Researcher: The target is an Lrp/AsnC family transcriptional regulator from Actinomyces. Its mostly helical site sets arginines and a lysine beside small alanines and polar side chains, so a binder faces both charge and shallow surface.

The target sequence is MATREHAPDPDPIDTRIVRTMMADGRATLSVLAAATGLSVSAVQARLQRLEKRGVITGYRATVDWEAIDLPVSAFVAVILQDYSHQEQLPELLRNVDGVVSCYSIAGAPSYLLRVRTASLSALEDLINTIHRVAPVSTETTMVLRAYFEDEPPVAGD

The starting minibinder is GEAQKKRWADDGAYMLRDVAYDDDVDASEVPEDYLLEFAQQVGDPLAFEIYRAHKRYKRTGSEEDLRAFKEAIRRWLEEYDRSQ

Predicted starting complex, target first:
């Protein structure tokens, strides 16, 4: 995946396109044209460039996790017992079913995972699997309710 | 009008600068229909040269035609920058 290195000051038109797409991934080129004052061809060119350059990295549905039988959500902080696995650990954790996010963090834990499982017993099995793939200790924080997740920042027009 | 012409020139300068000056940028990231509309709206001969050079490069894929396309953009940008 391409990453931006020291991007220049954001263009206001690009910013408006990105925020519109963040709010509605199904926004049409006509909606984008109206939002920016550009023609359809100009917004299409801008959107295509944003996608190609990796500013927009993808599109996916947001879901009701309970409706798809994954109602248990937790954060799992991972503390390395042995630094020999530090570089390989994210790829090992990617292969653990139920681990949906992996963050390198500053602090005593090395990683913070977001996990989603079908049940508390499945969560326990996932934690046991993490312990089998690397010499780590873990601290689990259960999510009781998500009020919102990954919403676009409030626009400062 | 003059306001729409300026808007298109400003947009073209933003969209085309990296294509002209950054060798790591894929020259195909600017679509042909964008370049045609840009040239029509700006309406000057250098803008039409960008469109024609792009069409030639798209047809041939040659390094010579890629350089000509980038040079056409640079010529237009130099005039645009002078007018700012």
């Amino acid at each position: 995946m391409a990453t931006r290195e020291h991007a220049p000051d954001p263009d206001p038109i690009d910013t408006r396109i990105v925020r519109t797409m963040m709010a509605d991934g199904r926004a049409t080129l006509s909606v984008l044209a109206a939002a920016t004052g550009l023609s359809v061809s100009a917004v299409q060119a801008r959107l295509q460039r944003l996608e190609k350059r990796g500013v927009i990295t993808g599109y996916r549905a947001t879901v009701d996790w309970e409706a798809i039988d994954l109602p248990v959500s937790a954060f799992v902080a991972v503390i390395l017992q042995d630094y020999s696995h530090q570089e390989q650990l994210p790829e090992l954790l990617r292969n653990v079913d139920g681990v949906v996010s992996c963050y390198s963090i500053a602090g005593a834990p090395s990683y913070l995972l977001r996990v989603r499982t079908a049940s508390l017993s499945a969560l326990e099995d996932l934690i046991n699997t993490i312990h089998r793939v690397a010499p780590v200790s873990t601290e689990t924080t259960m999510v009781l309710r998500a009020y919102f997740e990954d919403e676009p920042p409030v626009a400062g027009d | 009008g003059e306001a729409q012409k300026k808007r298109w020139a400003d947009d073209g300068a933003y969209m085309l600068r990296d294509v002209a000056y950054d060798d790591d940028v894929d020259a195909s990231e600017v679509p042909e229909d964008y370049l045609l509309e840009f040239a029509q709206q700006v309406g000057d001969p250098l803008a039409f040269e960008i469109y024609r050079a792009h069409k030639r490069y798209k047809r041939t894929g040659s390094e010579e035609d890629l350089r000509a396309f980038k040079e056409a953009i640079r010529r237009w940008l130099e005039e645009y920058d002078r007018s700012q």

Modeller: All structures and binding effects here are computed from modelled interfaces, not measured. Substitutions are always in the binder, and each candidate is compared with the current lead.

Researcher: Binder Pro31, in helix 2, rests against target Ala45. Does Pro31Leu affect binding?

Modeller: It seems to: predicted binding improves greatly. Leu31 reaches target Gln44 and Gln48 as well as Ala45. It probably covers more surface and may suit the helix better. This becomes the current lead.

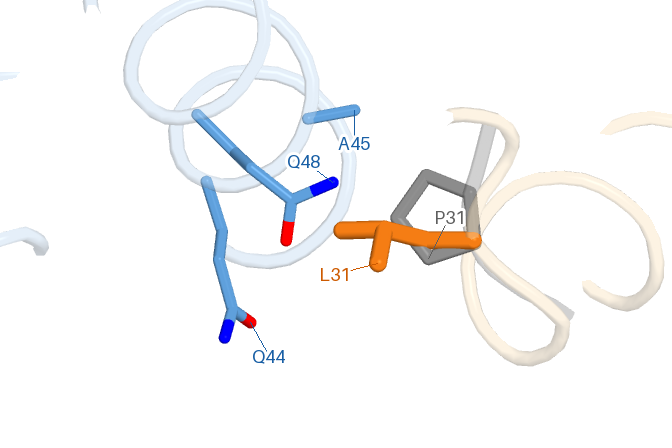
Pro31Leu beside target Gln44, Ala45 and Gln48, with the old side chain gray, the new one orange and target residues blue. Throughout, dashed lines are the polar contacts of just the one model drawn; the text goes by what most predictions agree on, which may be fewer bonds.

Researcher: Binder Val25 touches target Arg53, while Glu29 contacts Gln48 and Lys52 and salt-bridges Arg53. Rate Val25Ala with Glu29Leu: helps, hurts or neutral?

Modeller: Hurts, by prediction. Binder Trp8 gains target Ser39, but both substituted positions lose Arg53, which may explain the decline. The lead stands.

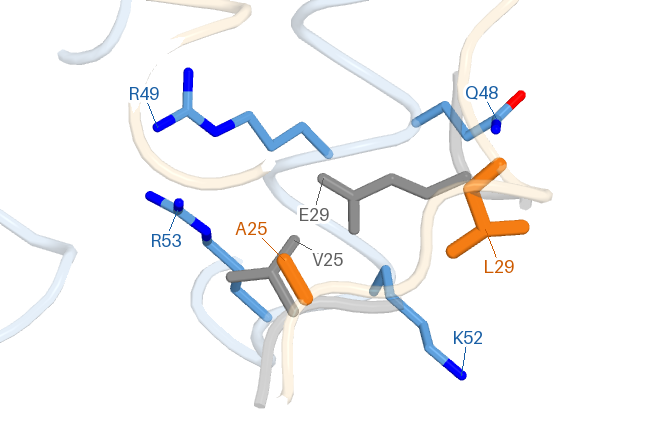
Val25Ala and Glu29Leu near target Gln48, Lys52 and Arg53.

Researcher: Binder Tyr34, in helix 2, lies on target Ala42 and Ala45. Describe the predicted consequence of Tyr34Phe.

Modeller: Decline. Phe34 touches the same alanines, so the contacts don't explain why losing the hydroxyl costs anything. The lead keeps tyrosine.

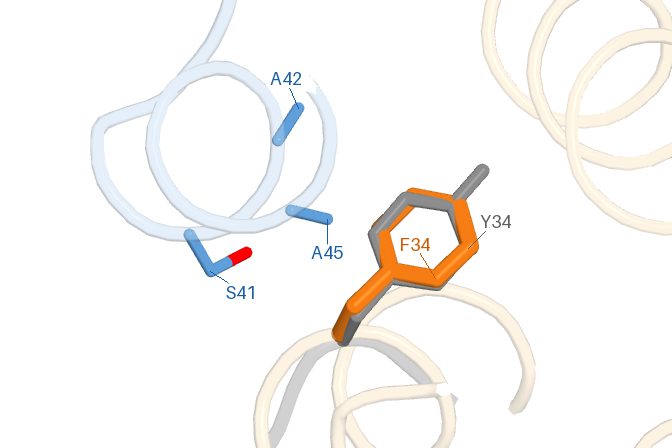
Tyr34Phe beside target Ser41, Ala42 and Ala45.

Researcher: In binder helix 1, Asp11 salt-bridges target Arg46 and Val19 has no steady contact. What happens if I combine Asp11Glu and Val19Leu with Tyr34Phe?

Modeller: Predicted binding increases, and all three carry forward. Glu11 keeps the bridge and reaches target Leu38, Leu19 meets Arg49, and Phe34 adds Ser41. Binder Asp22 also pairs with target Arg49, though some contacts go, including binder Glu29's bridge to target Arg53. Longer side chains in helix 1 may help, but no substitution can take sole credit.

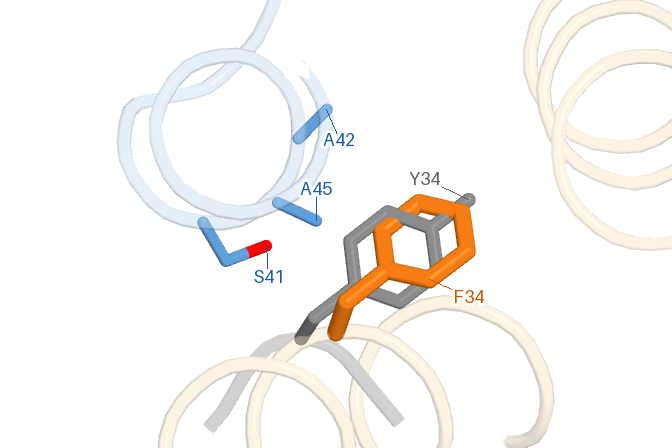
Tyr34Phe, one of this candidate's substitutions, beside target Ser41, Ala42 and Ala45.

Researcher: In the binder's loop, Val25 grazes target Lys52 and Ser28 hydrogen-bonds to Gln48. Do Val25Leu and Ser28Thr affect binding?

Modeller: They seem to: predicted binding improves, giving a new lead. Leu25 only brushes target Arg49 and Lys52. Thr28 keeps the hydrogen bond and also nestles against Gln48, plausibly through its extra methyl, though the two effects aren't separated.

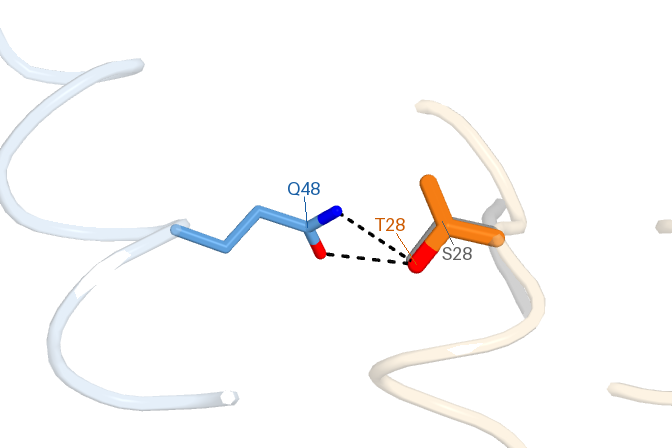
Ser28Thr beside target Gln48.

Researcher: Binder Asp24 makes a backbone hydrogen bond with target Lys52, Asp33 skims Ser41, and Phe34 covers Ser41 and both alanines. How do Asp24Asn, Asp33Glu and Phe34Leu rate together?

Modeller: They hurt badly in the prediction, and no reliable binding arrangement emerges. Losing the ring or a negative charge could be responsible. The lead stays.

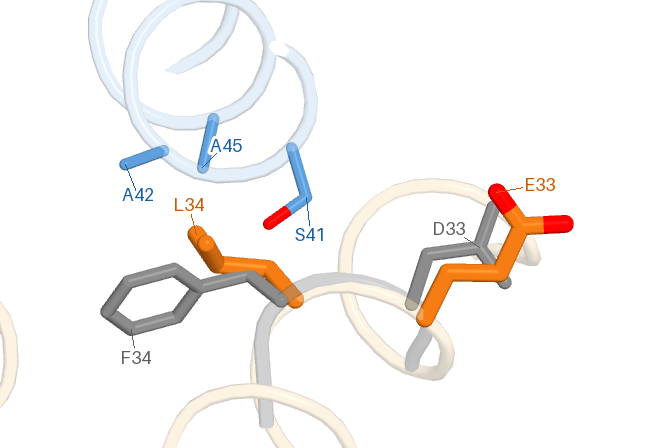
Phe34Leu and Asp33Glu, overlaid on the lead's pose, near target Ser41, Ala42 and Ala45.

Researcher: Binder Thr28 holds target Gln48 by packing and a hydrogen bond. What's the word on Thr28Tyr?

Modeller: Decline, and a steep one as modelled. Tyr28 leaves Gln48 for target Lys52. Binder Tyr14 gains target Arg49, but binder Leu19 and Asp22 lose it. The ring seems too large to replace a short hydroxyl side chain, so threonine stays.

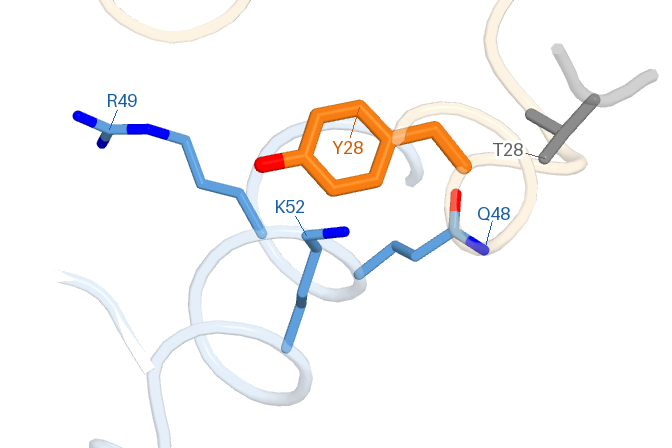
Thr28Tyr near target Gln48, Arg49 and Lys52, with the old binder overlaid on the new pose.

Researcher: Binder Arg52 and Arg59, in helix 3, have no steady target contact. What happens with Arg52Asp and Arg59Glu?

Modeller: Predicted binding stays about the same. Neither acid contacts the target, so they are presumably too remote to exploit its positive charges. They aren't kept.

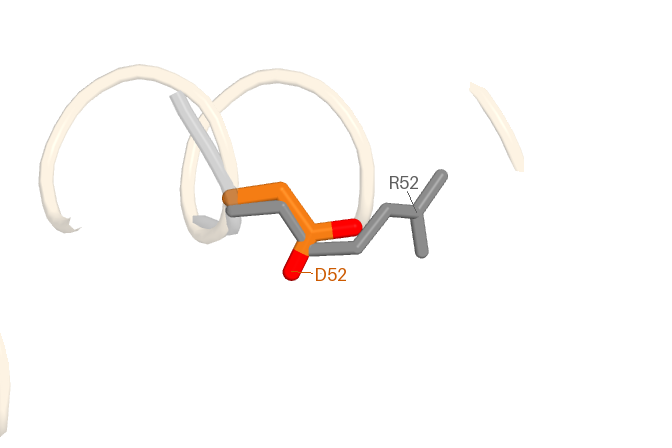
Arg52Asp, with no target residue close enough to draw.

Researcher: Binder Val30 sits against target Gln44, Ala45 and Gln48, next to Phe34's patch. Do Val30Ile and Phe34Val affect binding?

Modeller: They seem to: predicted binding weakens sharply, with no trustworthy pose. Valine may leave the alanines uncovered, or isoleucine may crowd the target's helix. Neither is adopted.

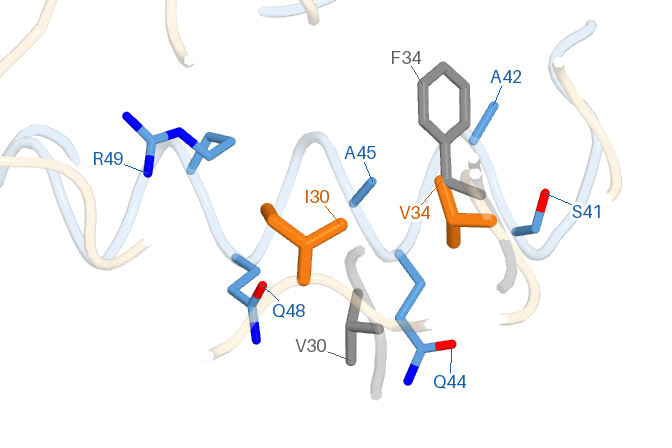
Val30Ile and Phe34Val, overlaid on the lead's pose, near target Ala42, Gln44, Ala45 and Gln48.

Researcher: Binder Leu31 now only grazes target Ala45 and Gln48, and Glu78, in helix 4, has no steady contact. Rate Leu31Pro with Glu78Asp.

Modeller: Hurts considerably, by prediction. Pro31 touches Ala45 and Asp78 stays off the interface, but the pose shifts. Binder Leu19 and Asp22 lose target Arg49, which instead hydrogen-bonds through backbone contacts with binder Tyr14 and Met15. Proline may reposition the binder. The lead holds.

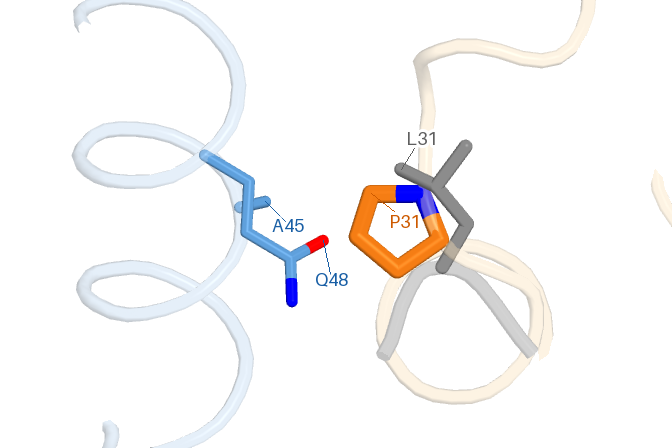
Leu31Pro beside target Ala45 and Gln48.

Researcher: Binder Glu11 touches target Leu38 and salt-bridges Arg46, while His54, in helix 3, has no steady contact. What do Glu11Asp and His54Phe change?

Modeller: Little, as predicted, so the lead remains. Asp11 keeps Leu38 but loses the bridge, Phe54 stays clear, and binder Phe34 loses target Ser41. That bridge seems dispensable, at least while an acid remains nearby.

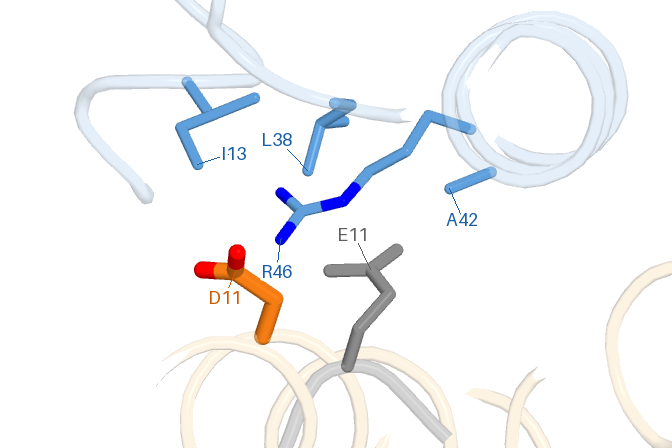
Glu11Asp near target Leu38 and Arg46.

Researcher: Suppose I introduce Glu11Phe at that same Leu38 and Arg46 contact, plus Leu25Gln, where leucine brushes target Arg49 and Lys52. What happens?

Modeller: Predicted binding drops steeply, and the binder finds no dependable placement. A bulky, uncharged ring may fit poorly beside Arg46, although Gln25 could contribute. Both are dropped.

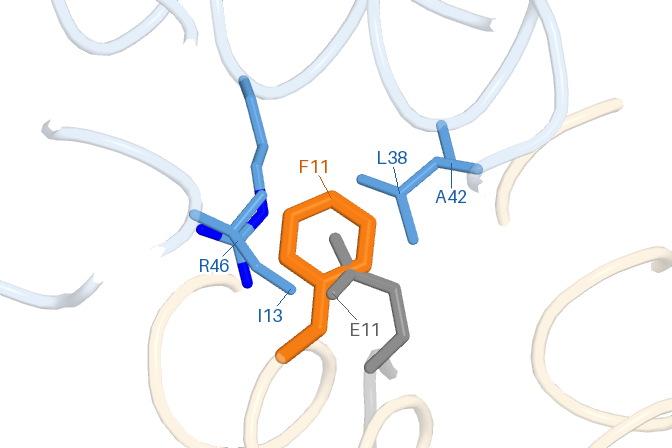
Glu11Phe near target Ile13, Leu38 and Arg46.

Researcher: Binder Tyr14 lies against target Asp11, Asp14 and Arg46, hydrogen-bonding to Asp14. Does Tyr14Asp, together with Glu11Gln beside Arg46, affect binding?

Modeller: It seems to: predicted binding weakens greatly, leaving no credible pose. Aspartate removes the ring and probably faces repulsion from the target's two acids, while glutamine removes a favorable charge. The lead is unchanged.

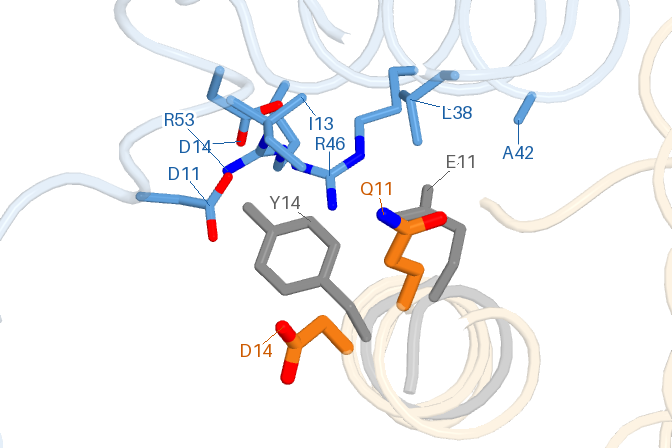
Tyr14Asp and Glu11Gln, overlaid on the lead's pose, near target Asp11, Asp14 and Arg46.

Researcher: Binder Met15 lies across target Ala45, Arg46 and Arg49, and Glu37 hydrogen-bonds to Ser39 and Ser41. Do Met15Tyr and Glu37Asn help or hurt?

Modeller: They hurt severely in the model, which cannot place the binder with confidence. Tyrosine may not fit where flexible methionine does, and asparagine may fall short of the serines. Neither carries forward.

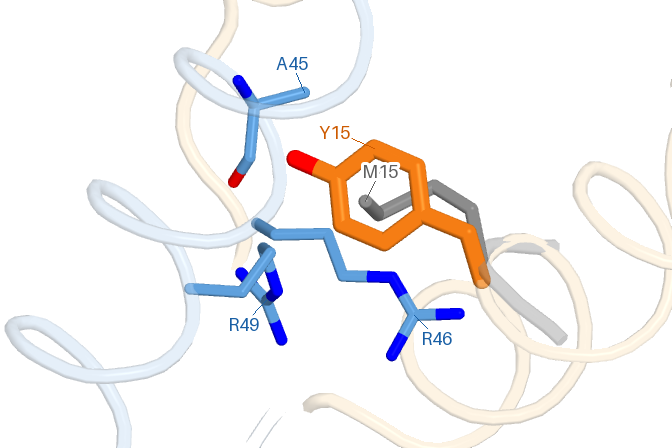
Met15Tyr, overlaid on the lead's pose, near target Ala45, Arg46 and Arg49.

Researcher: Binder Leu31 and Asp33 lightly touch the target helix that Phe34 covers. What's your word for Leu31Gly, Asp33Gly and Phe34Asn together?

Modeller: Decline, predicted to be large, with no convincing complex. Two glycines could loosen helix 2, and asparagine gives up nonpolar cover over the target's alanines. The lead stands.

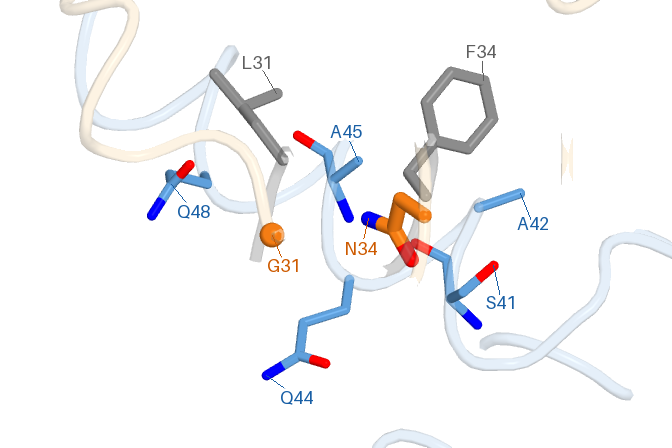
Phe34Asn and Leu31Gly, overlaid on the lead's pose, near target Ala42, Ala45 and Gln48.

Researcher: Binder Glu11 pairs with target Arg46, and Phe34 spans Ser41, Ala42 and Ala45. What happens with Glu11Gln plus Phe34Leu?

Modeller: Predicted binding decreases greatly, again without a settled pose, so neither is kept. The lost charge, the lost ring or both could be responsible, since neither substitution appears alone.

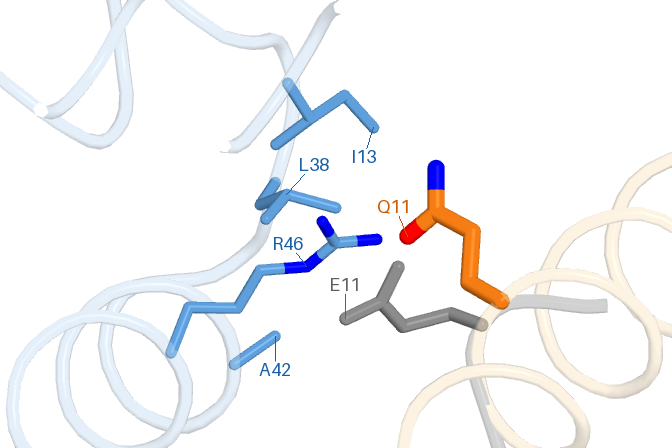
Glu11Gln, overlaid on the lead's pose, near target Leu38 and Arg46.

Researcher: Given binder Leu31's light contact with target Ala45 and Gln48, does Leu31Pro alone affect binding?

Modeller: It seems to: predicted binding weakens sharply. Pro31 touches Ala45, but despite some new contacts elsewhere, binder Glu11 loses target Leu38, and binder Leu19 and Asp22 stop packing against target Arg49. This suggests position 31 influences how the whole binder sits.

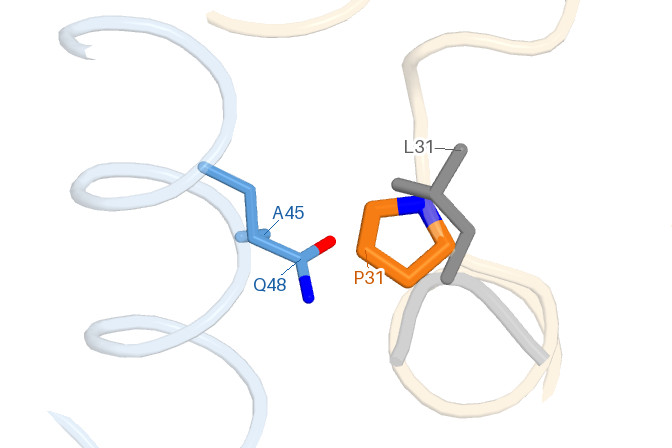
Leu31Pro on its own, beside target Ala45 and Gln48.

Researcher: Which design is best overall?

Modeller: The lead carrying Asp11Glu, Val19Leu, Val25Leu, Ser28Thr, Pro31Leu and Tyr34Phe. It is predicted to bind far better than the start, with a confidently modelled interface.

Its sequence is GEAQKKRWADEGAYMLRDLAYDDDLDATEVLEDFLLEFAQQVGDPLAFEIYRAHKRYKRTGSEEDLRAFKEAIRRWLEEYDRSQ

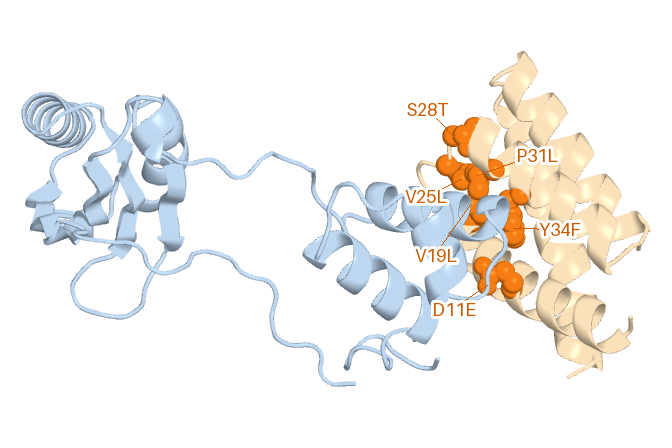
The final complex, with the target pale blue, the binder pale orange and substituted side chains as orange spheres.

Researcher: What does this target want from a binder?

Modeller: The predictions favor acids facing its basic residues: glutamate or aspartate at binder position 11 near target Arg46, and aspartates at 18 and 22 pairing with target Arg49, Lys52 and Arg53. They favor nonpolar cover along the target's helix from binder Met15, Leu19, Val30 and an aromatic ring at 34, with leucine at 31. Binder Tyr14, Thr28 and Glu37 supply hydrogen bonds to target Asp14, Gln48 and the two serines, respectively.

The clearest things to avoid are proline at binder position 31 and tyrosine at 28. Removing the acid at 11 or the ring at 14 or 34 also looks unfavorable, though that evidence comes only from combined substitutions. The changes in helix 3 bring no predicted gain.